# Editing a minibinder against a Schlafen AlbA-2 domain-containing protein

The target was a Schlafen AlbA-2 domain-containing protein from Thermoplasmata, possibly just one domain of it.

Target sequence: MDFGSENETRGFVSGMDELDAAVKMMTAMLNRFNKAEIYIGVGKDGKILDREFSEEDVSKVSERMGELINHMPQTAVSLERTEDGKGYIRISATGFETPYSFGSWFYVRRYRYVDRGGSKSVEWVENLTCGMKRHRSFSPVKRIILYSDTGTL

Starting binder: MKILKEAYEENLDEYLEMMEKGWSLQELLGQIRIDLTIVFDDMLEYLMLDLGIDYSPEEIEELEKEMEKEVQKQKKEFKKIFKKLEKENQ

Here is the predicted structure of the unmutated complex.
């Protein structure tokens, strides 16, 4: 089964070891587009990975979201299966009460401009750190990467 | 960067409404950065894709530095407004 490509509101992570990255990506999408669709157990190429998931993992996703974000959007988290029986976890979220934080930080989904052999393309990057605390003792503002490992322009 | 300052000014009433609804200063500053970052990205997309300007990675980095300076200016101004209004509501 092919889940297509990542885009402004669709993201893929390989497994439960990337749960925090999935939640971060969700907040970044909500902050810009008010919705997010995240698949756990899907590779960046949009192809399902043959991973094992349980309903306990679904519960862990929901619990971790509540620990990491400042307030909850409307969410649905479910264990689903492809036609050939491979499992994945789907996170669907909708939220209009921005900003949604991830830990102490705020993220926004951004473009990444990529030049591959003279052809330009756009890829999405979820990493703009804009967390500010009342006490500025923790971390500086980070910016996202606008270019990747591509060739020259 | 004038476009970012103008975006902040256009949105100021909305930030003040969020303050009245009980959003924290940190959340308001986060929203300001989110909004200005989106405007910057849309501007850069227009310049590069619609107008065809071929920025180097170094030129993009310089533009990002200018965005960061403007974001910090508007956050600082909003902190002053927030503090003043917080005192008036005591």
């Amino acid at each position: 089964m092919d889940f297509g490509s990542e885009n402004e509101t669709r993201g893929f992570v390989s497994g439960m070891d990337e749960l925090d990255a999935a939640v971060k990506m969700m907040t970044a999408m909500l902050n810009r587009f008010n919705k997010a669709e995240i698949y756990i157990g899907v590779g960046k190429d949009g192809k399902i990975l043959d991973r094992e998931f349980s309903e306990e993992d679904v519960s862990k996703v929901s619990e971790r979201m509540g620990e990491l974000i400042n307030h909850m959007p409307q969410t649905a988290v479910s264990l689903e299966r492809t036609e050939d029986g491979k499992g994945y976890i789907r996170i669907s979220a909708t939220g209009f009460e921005t900003p949604y934080s991830f830990g102490s930080w705020f993220y926004v989904r951004r473009y990444r401009y990529v030049d591959r052999g003279g052809s330009k393309s756009v890829e999405w990057v979820e990493n703009l750190t804009c967390g500010m605390k009342r006490h500025r003792s923790f971390s500086p503002v980070k910016r996202i990467i606008l270019y990747s490992d591509t060739g020259t322009l | 960067m004038k476009i970012l300052k103008e975006a902040y000014e256009e949105n100021l009433d909305e930030y003040l409404e969020m303050m009245e609804k009980g959003w924290s200063l940190q959340e308001l500053l986060g929203q300001i950065r989110i909004d200005l970052t989106i405007v910057f990205d849309d501007m850069l997309e227009y310049l590069m894709l619609d107008l065809g300007i071929d920025y180097s990675p170094e030129e993009i980095e310089e533009l990002e530095k200018e965005m960061e300076k403007e974001v910090q200016k508007q956050k600082k101004e909003f902190k002053k407004i927030f503090k003043k209004l917080e005192k008036e509501n005591q």

All structures and outcomes here were computed predictions, and none was measured in a lab.

## 1. Asp41Val/Glu61Arg

Predicted binding was much weaker, with no reliable binding position. Asp41, on the binder's second helix, had formed salt bridges with target Arg32 and Arg110 and rested against Tyr111. Valine has no charge to offer those arginines, which was the likeliest problem. Binder Glu61, on the third helix, had made no lasting contact, though its charge reversal could have contributed.

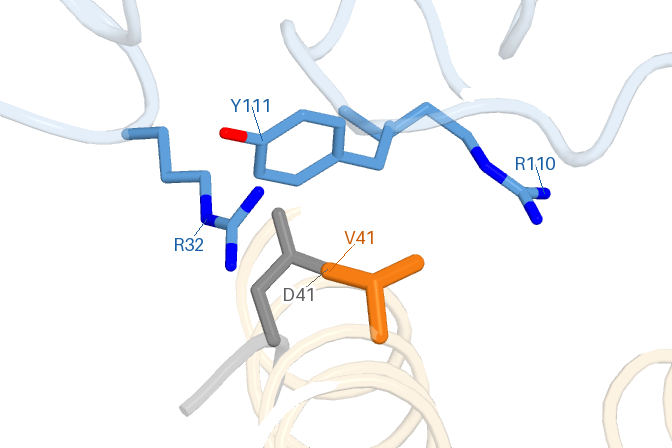
Asp41Val near target Arg32, Arg110 and Tyr111, with the old side chain gray, the new one orange and target residues blue. Here and below, any dashes link polar atoms that lie close in one sampled model; the text follows the consensus of the predictions, so the two can differ.

## 2. Glu27Asp/Asp42Gly

This pair also gave much weaker predicted binding and could not be placed with confidence. On the second helix, binder Glu27 had hydrogen-bonded to target Asn70 and lain against Pro99 and Phe106, while binder Asp42 had paired with target Arg32. Aspartate may have been too short to reach Asn70, and glycine both removed a charge and tends to loosen helices.

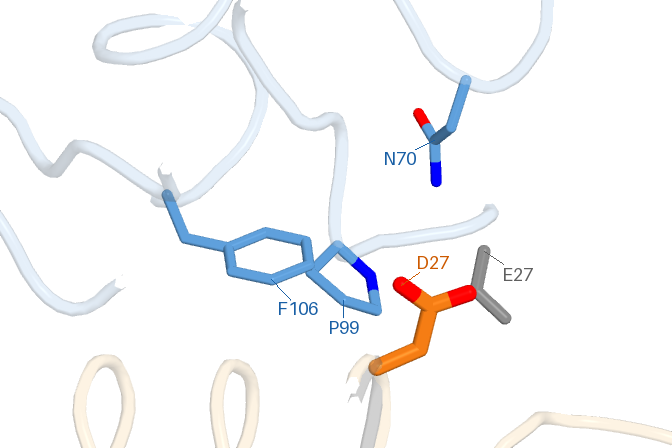
Glu27Asp overlaid on the earlier pose, beside target Asn70, Pro99 and Phe106.

## 3. Thr37Tyr/Ile60Arg

Predicted binding fell sharply, and no dependable pose emerged. Binder Thr37, midway along the second helix, had fitted against target Val108, Arg110 and Leu128. A spot that suited a small threonine may have had no room for tyrosine. Binder Ile60 had no regular target contact, but arginine there might have disturbed the binder's own packing.

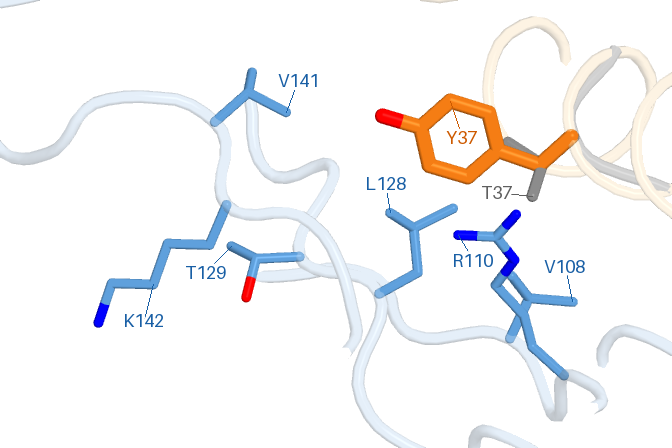
Thr37Tyr overlaid on the earlier pose, with target residues including Val108, Arg110 and Leu128.

## 4. Leu25Arg/Glu68Tyr

The variant was predicted to bind much more weakly, without a settled position. Neither binder Leu25, on the second helix, nor Glu68, on the third, had touched the target consistently, so the contacts did not explain the loss. An effect on the binder's fold or overall charge was possible.

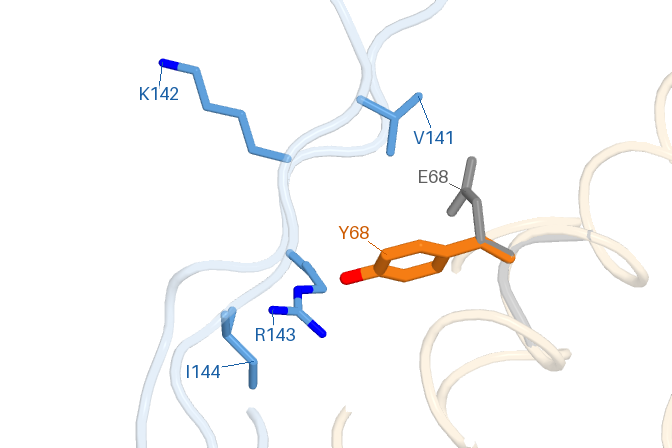
Glu68Tyr overlaid on the earlier pose, near target Val141, Lys142, Arg143 and Ile144.

## 5. Glu27Asp/Ile38Phe

Again predicted binding was far weaker and the placement uncertain. Binder Ile38 had sat against target Arg32 and Val108, where a rigid aromatic ring may have fitted poorly. However, the shortening of binder Glu27 also put its hydrogen bond to target Asn70 at risk, as in trial 2, so neither edit could be blamed alone.

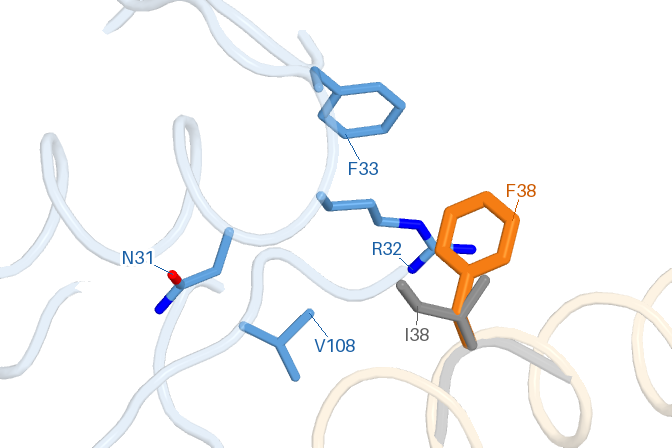
Ile38Phe overlaid on the earlier pose, among target Asn31, Arg32, Phe33 and Val108.

## 6. Trp23Thr/Glu27Trp

Predicted binding weakened greatly, and the binder shifted. Its Trp23, in the loop before the second helix, had covered target His71, Glu97, Thr98 and Pro99, and the small threonine held none of them. The new binder Trp27 lay against target Asn70, Pro99 and Phe106 but lacked glutamate's hydrogen bond.

Binder Leu29 also left target Met132, while binder Asp41 gained a hydrogen bond to the backbone of target Tyr111. Apparently a tryptophan one turn into the helix could not make up for these losses. The starting binder remained the working design.

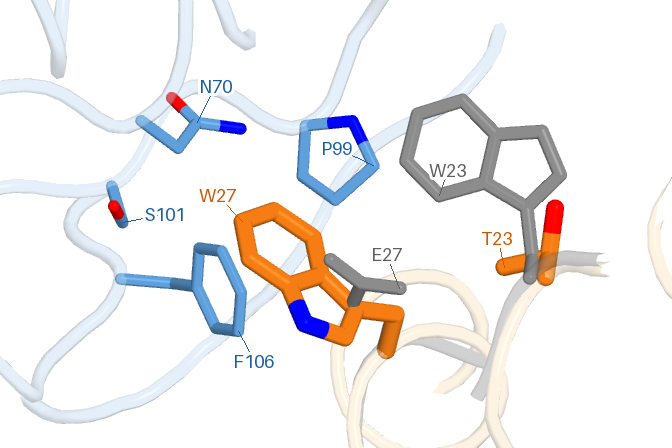
Glu27Trp and Trp23Thr in the new pose, with target Asn70, Pro99, Ser101 and Phe106.

## 7. Arg33Trp/Leu49Phe

Predicted binding was stronger, in a different pose. Binder Arg33, on the second helix, had touched only target Cys130, whereas tryptophan spread across target Phe106, Tyr107, Val108 and Leu146. A broad ring suits such an aromatic and aliphatic patch because it can shield much of it from water.

Farther along the helix, binder Leu49 had touched target Tyr113, but phenylalanine found no lasting partner. The contacts therefore pointed toward Trp33, although the edits were not tested separately. Both were carried into the working design.

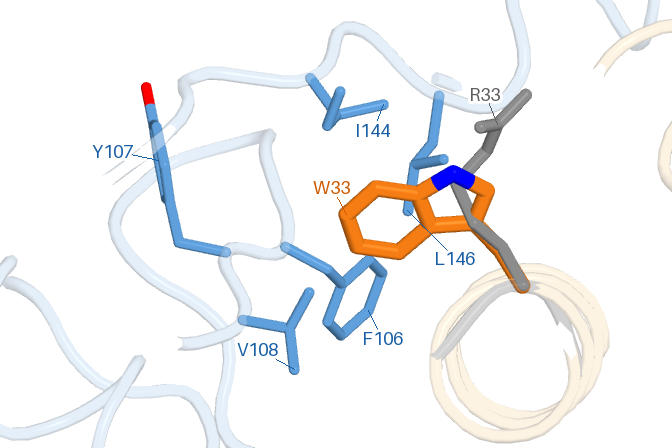
Arg33Trp in the new pose, against target Phe106, Tyr107, Val108, Ile144 and Leu146.

## 8. Gln31Tyr/Asp41Glu

Compared with the new working design, predicted binding was much weaker, with no trustworthy pose. Binder Gln31 had hydrogen-bonded to target Thr98 and nestled against it and Pro99, a fit that bulky tyrosine might not reproduce. Binder Asp41 had engaged target Arg32, Arg110 and the backbone of Tyr111. Glutamate kept the charge, but its extra carbon may have put that charge out of position.

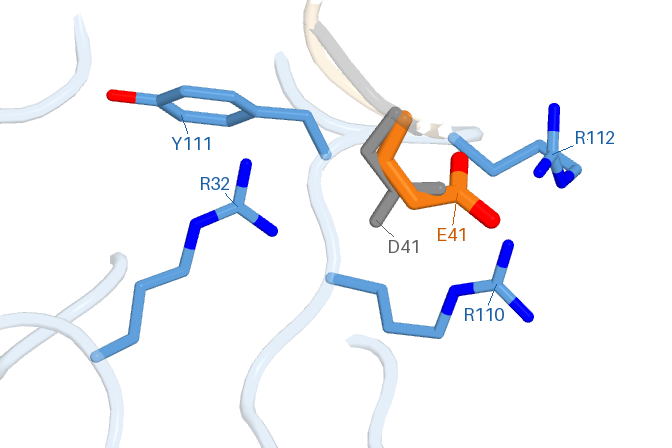
Asp41Glu overlaid on the earlier pose, near target Arg32, Arg110, Tyr111 and Arg112.

## 9. Asp41Tyr/Glu45Gln

These edits gave weaker predicted binding and a shifted pose. Binder Tyr41 still leaned on target Arg110, but both salt bridges and the backbone hydrogen bond were gone. One turn along, binder Gln45 hydrogen-bonded to and rested on target Tyr111, which glutamate had only grazed.

That gain seemed too small to offset the lost charge pairs, especially as binder Thr37 came away from target Arg110 and binder Ile38 from target Val108.

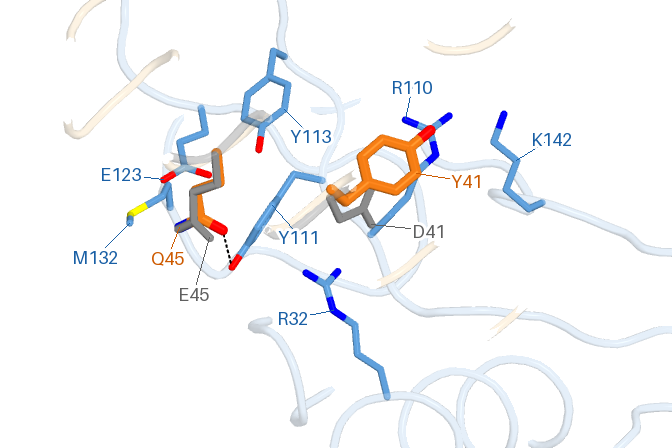
Asp41Tyr and Glu45Gln in the new pose, with target residues including Arg32, Arg110, Tyr111 and Tyr113.

## 10. Trp33Val/Ile38Asp

A large drop in predicted binding followed, and the binder had no clear placement. Valine at binder position 33 was probably too small to cover the target patch around Phe106, Tyr107 and Val108. Aspartate at binder position 38 might have looked like a partner for target Arg32, but it would also have put a charge against the nonpolar target Val108.

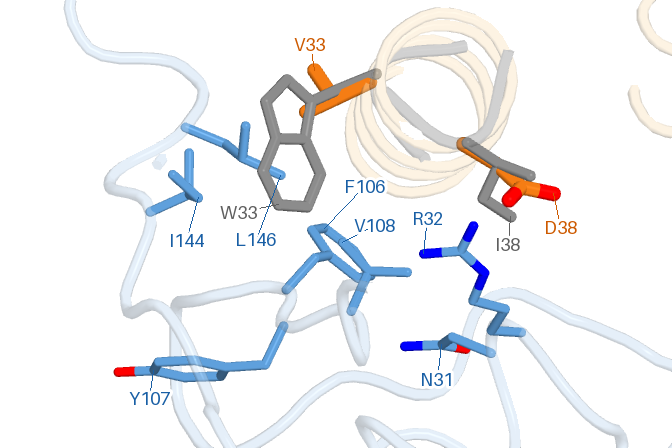
Trp33Val and Ile38Asp overlaid on the earlier pose, with target residues including Arg32, Phe106, Tyr107 and Val108.

## 11. Ile38Phe/Glu64Thr

Predicted binding was much weaker, and the binder sat differently. Its Phe38 touched the same target residues as isoleucine had, Arg32 and Val108, so the larger ring won no new partners. On the binder's third helix, Glu64 had formed a salt bridge with target Arg110, which the short, neutral threonine lost. The missing bridge, the added bulk or both could have been responsible.

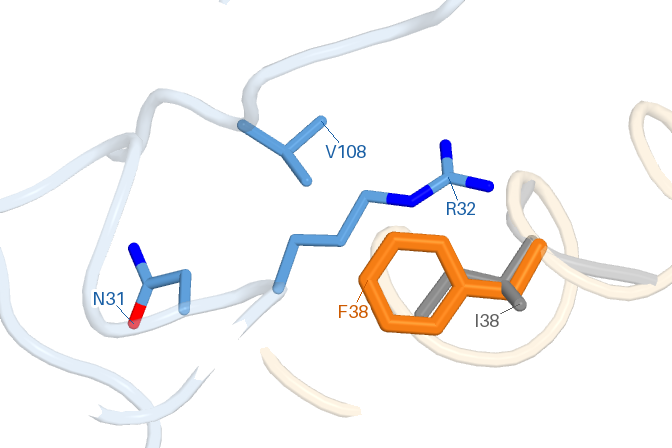
Ile38Phe in the new pose, beside target Asn31, Arg32 and Val108.

## 12. Phe49Trp/Met67Asn

Here the prediction was for far weaker binding in another pose. Neither ring at binder position 49 made steady target contact, and binder Met67, on the third helix, had merely brushed target Arg110 before asparagine lost even that. These small contact changes did not account for the result. Asparagine, a poor helix former, may have unsettled the binder itself.

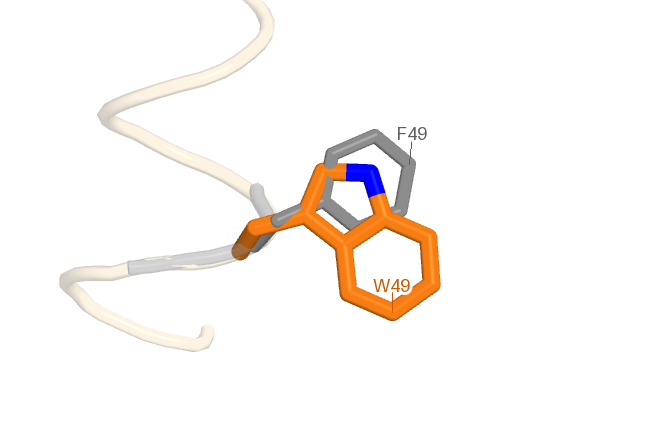
Phe49Trp in the new pose, with no target residue close enough to draw.

## 13. Ile34Phe/Asp42Tyr

The pair left predicted binding much weaker and the pose unresolved. Binder Ile34, on the second helix, had tucked among target Asn31, Pro99 and Val108, a space that may have been too tight for phenylalanine. Tyrosine at binder position 42 also removed the acid that had paired with target Arg32.

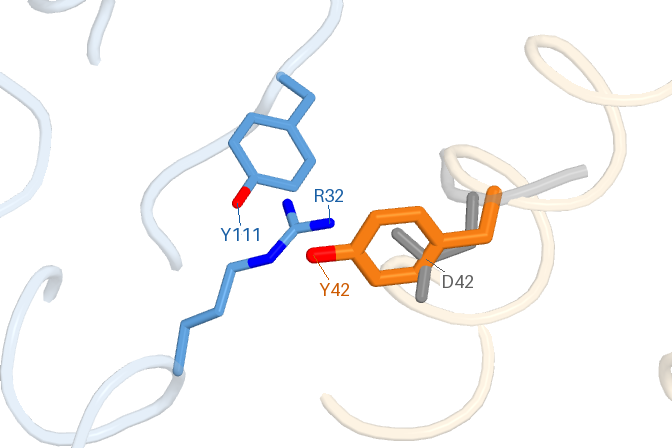
Asp42Tyr overlaid on the earlier pose, near target Arg32 and Tyr111.

## 14. Gln26Glu/Lys79Leu

Predicted binding became stronger, with a shift in pose. Near the start of the second helix, binder Gln26 had touched target Leu153, while glutamate lay against target His135 instead. An acid may have suited that loop, which also carries Lys133 and Arg136, though no salt bridge appeared. On the third helix, binder Lys79 had hydrogen-bonded to the backbone of target Asp149, and leucine made no lasting contact.

Elsewhere, binder Leu44 settled against target Tyr113, and binder Glu45 gained a backbone hydrogen bond to that residue. The benefit may have come from this reseating, and could not be assigned to either edit. Both joined the working design.

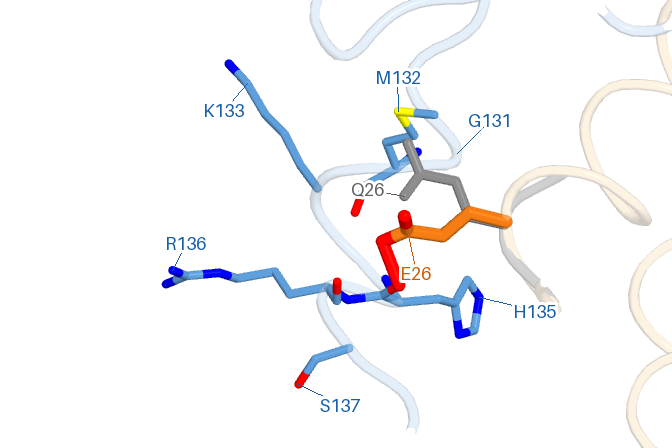
Gln26Glu in the new pose, by target residues including Lys133, His135 and Arg136.

## 15. Trp33Leu/Asp41Glu

Against the updated working design, predicted binding was much weaker and the pose moved. Binder Trp33 had covered target Phe106, Tyr107, Val108 and Thr129, but leucine reached only Thr129 and Cys130. Binder Glu41 kept the salt bridge to target Arg110 and lost the one to Arg32. Binder Thr37 and Ile38 also lost their respective contacts with target Arg110 and Val108.

Both edits preserved the general chemistry of their positions, which suggested that size and reach mattered too.

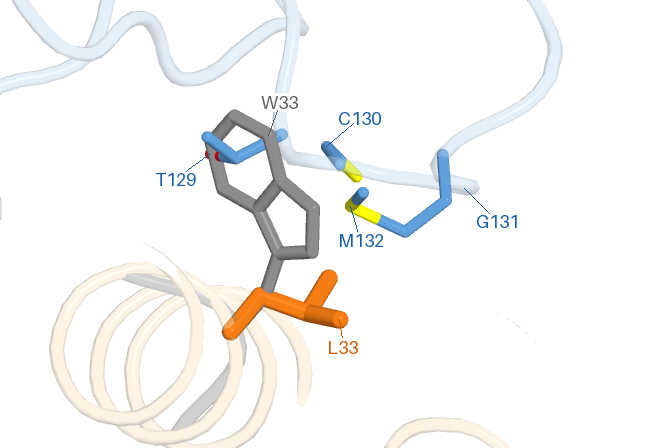
Trp33Leu in the new pose, near target Thr129, Cys130, Gly131 and Met132.

## 16. Ile34Thr/Glu45Asp

Predicted binding dropped steeply, leaving no convincing pose. Threonine at binder position 34 offered less nonpolar surface to target Pro99 and Val108 than isoleucine had. Binder Glu45 had made a backbone hydrogen bond with target Tyr113, and aspartate, shorter and less suited to a helix, might have disturbed that arrangement.

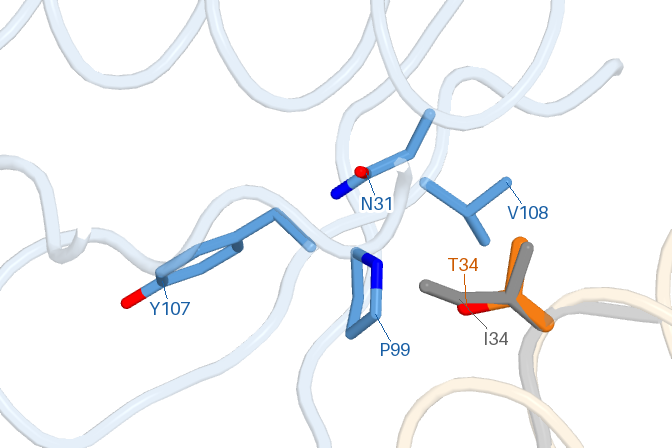
Ile34Thr overlaid on the earlier pose, among target Asn31, Pro99, Tyr107 and Val108.

## 17. Glu20Arg/Ile34Ala

The binder took a different pose with much weaker predicted binding. Its position 20, on the first helix, had no steady target contact before or after. Alanine at binder position 34 lost all of isoleucine's packing against target Asn31, Pro99 and Val108, making it the likelier cause. With the phenylalanine and threonine variants, this suggested a site that needed a closely matched nonpolar side chain.

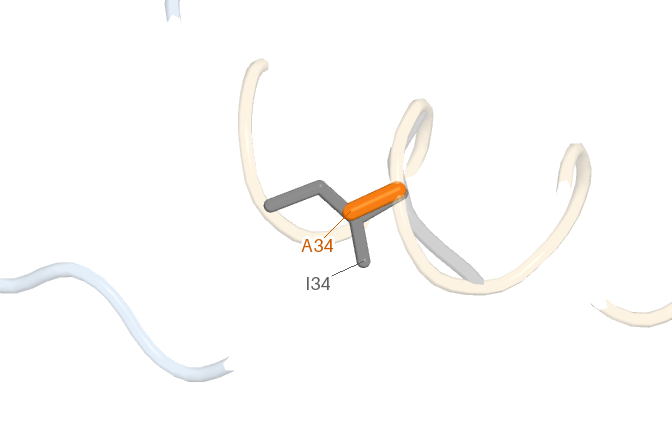
Ile34Ala in the new pose, with no target residue near enough to be shown.

## What the predictions favored

The best design came from trial 14 and carried Gln26Glu/Arg33Trp/Leu49Phe/Lys79Leu. Its interface was modelled with confidence, and its predicted binding was much stronger than the starting binder's.

Final binder: MKILKEAYEENLDEYLEMMEKGWSLEELLGQIWIDLTIVFDDMLEYLMFDLGIDYSPEEIEELEKEMEKEVQKQKKEFLKIFKKLEKENQ

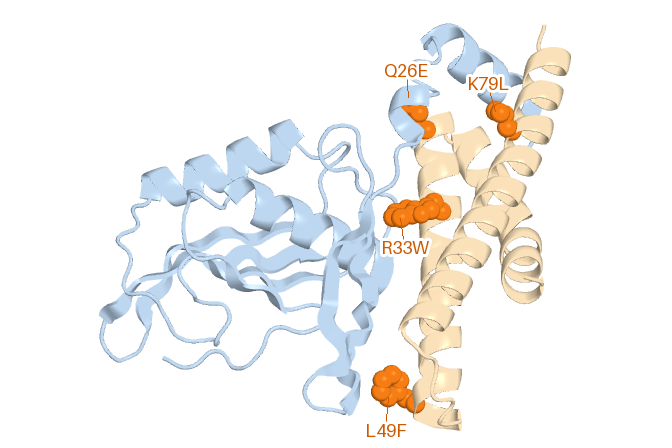
The final complex, with the target pale blue, the binder pale orange and the side chains changed from the start as orange spheres.

Every trial changed two residues, so the preferences at single positions were inferences. The predictions favored a binder whose second helix carried most of the interface, with a broad aromatic Trp33 over target Phe106, Tyr107 and Val108. Beside it, binder Ile34, Thr37 and Ile38 supplied compact, branched side chains around target Val108.

Target Arg32 and Arg110 appeared to want acids. Binder Asp41 had the right length to bridge both, supported by binder Asp42 on Arg32 and binder Glu64 on Arg110.

At one end of the interface, binder Trp23 covered the target loops around His71 and Pro99, while binder Glu27 and Gln31 hydrogen-bonded to target Asn70 and Thr98, respectively. At the other, binder Leu44, Met48 and Phe49 gave target Tyr113 nonpolar neighbors, with Phe49 also reaching target Val122 in the final model.

The predictions argued against shrinking binder Trp23 or Trp33, putting aromatic rings at positions 34, 37 or 38, making Ile34 smaller or Ile38 charged, removing the acids facing the target's arginines, or changing the length of Glu27 or Asp41 even with the charge preserved.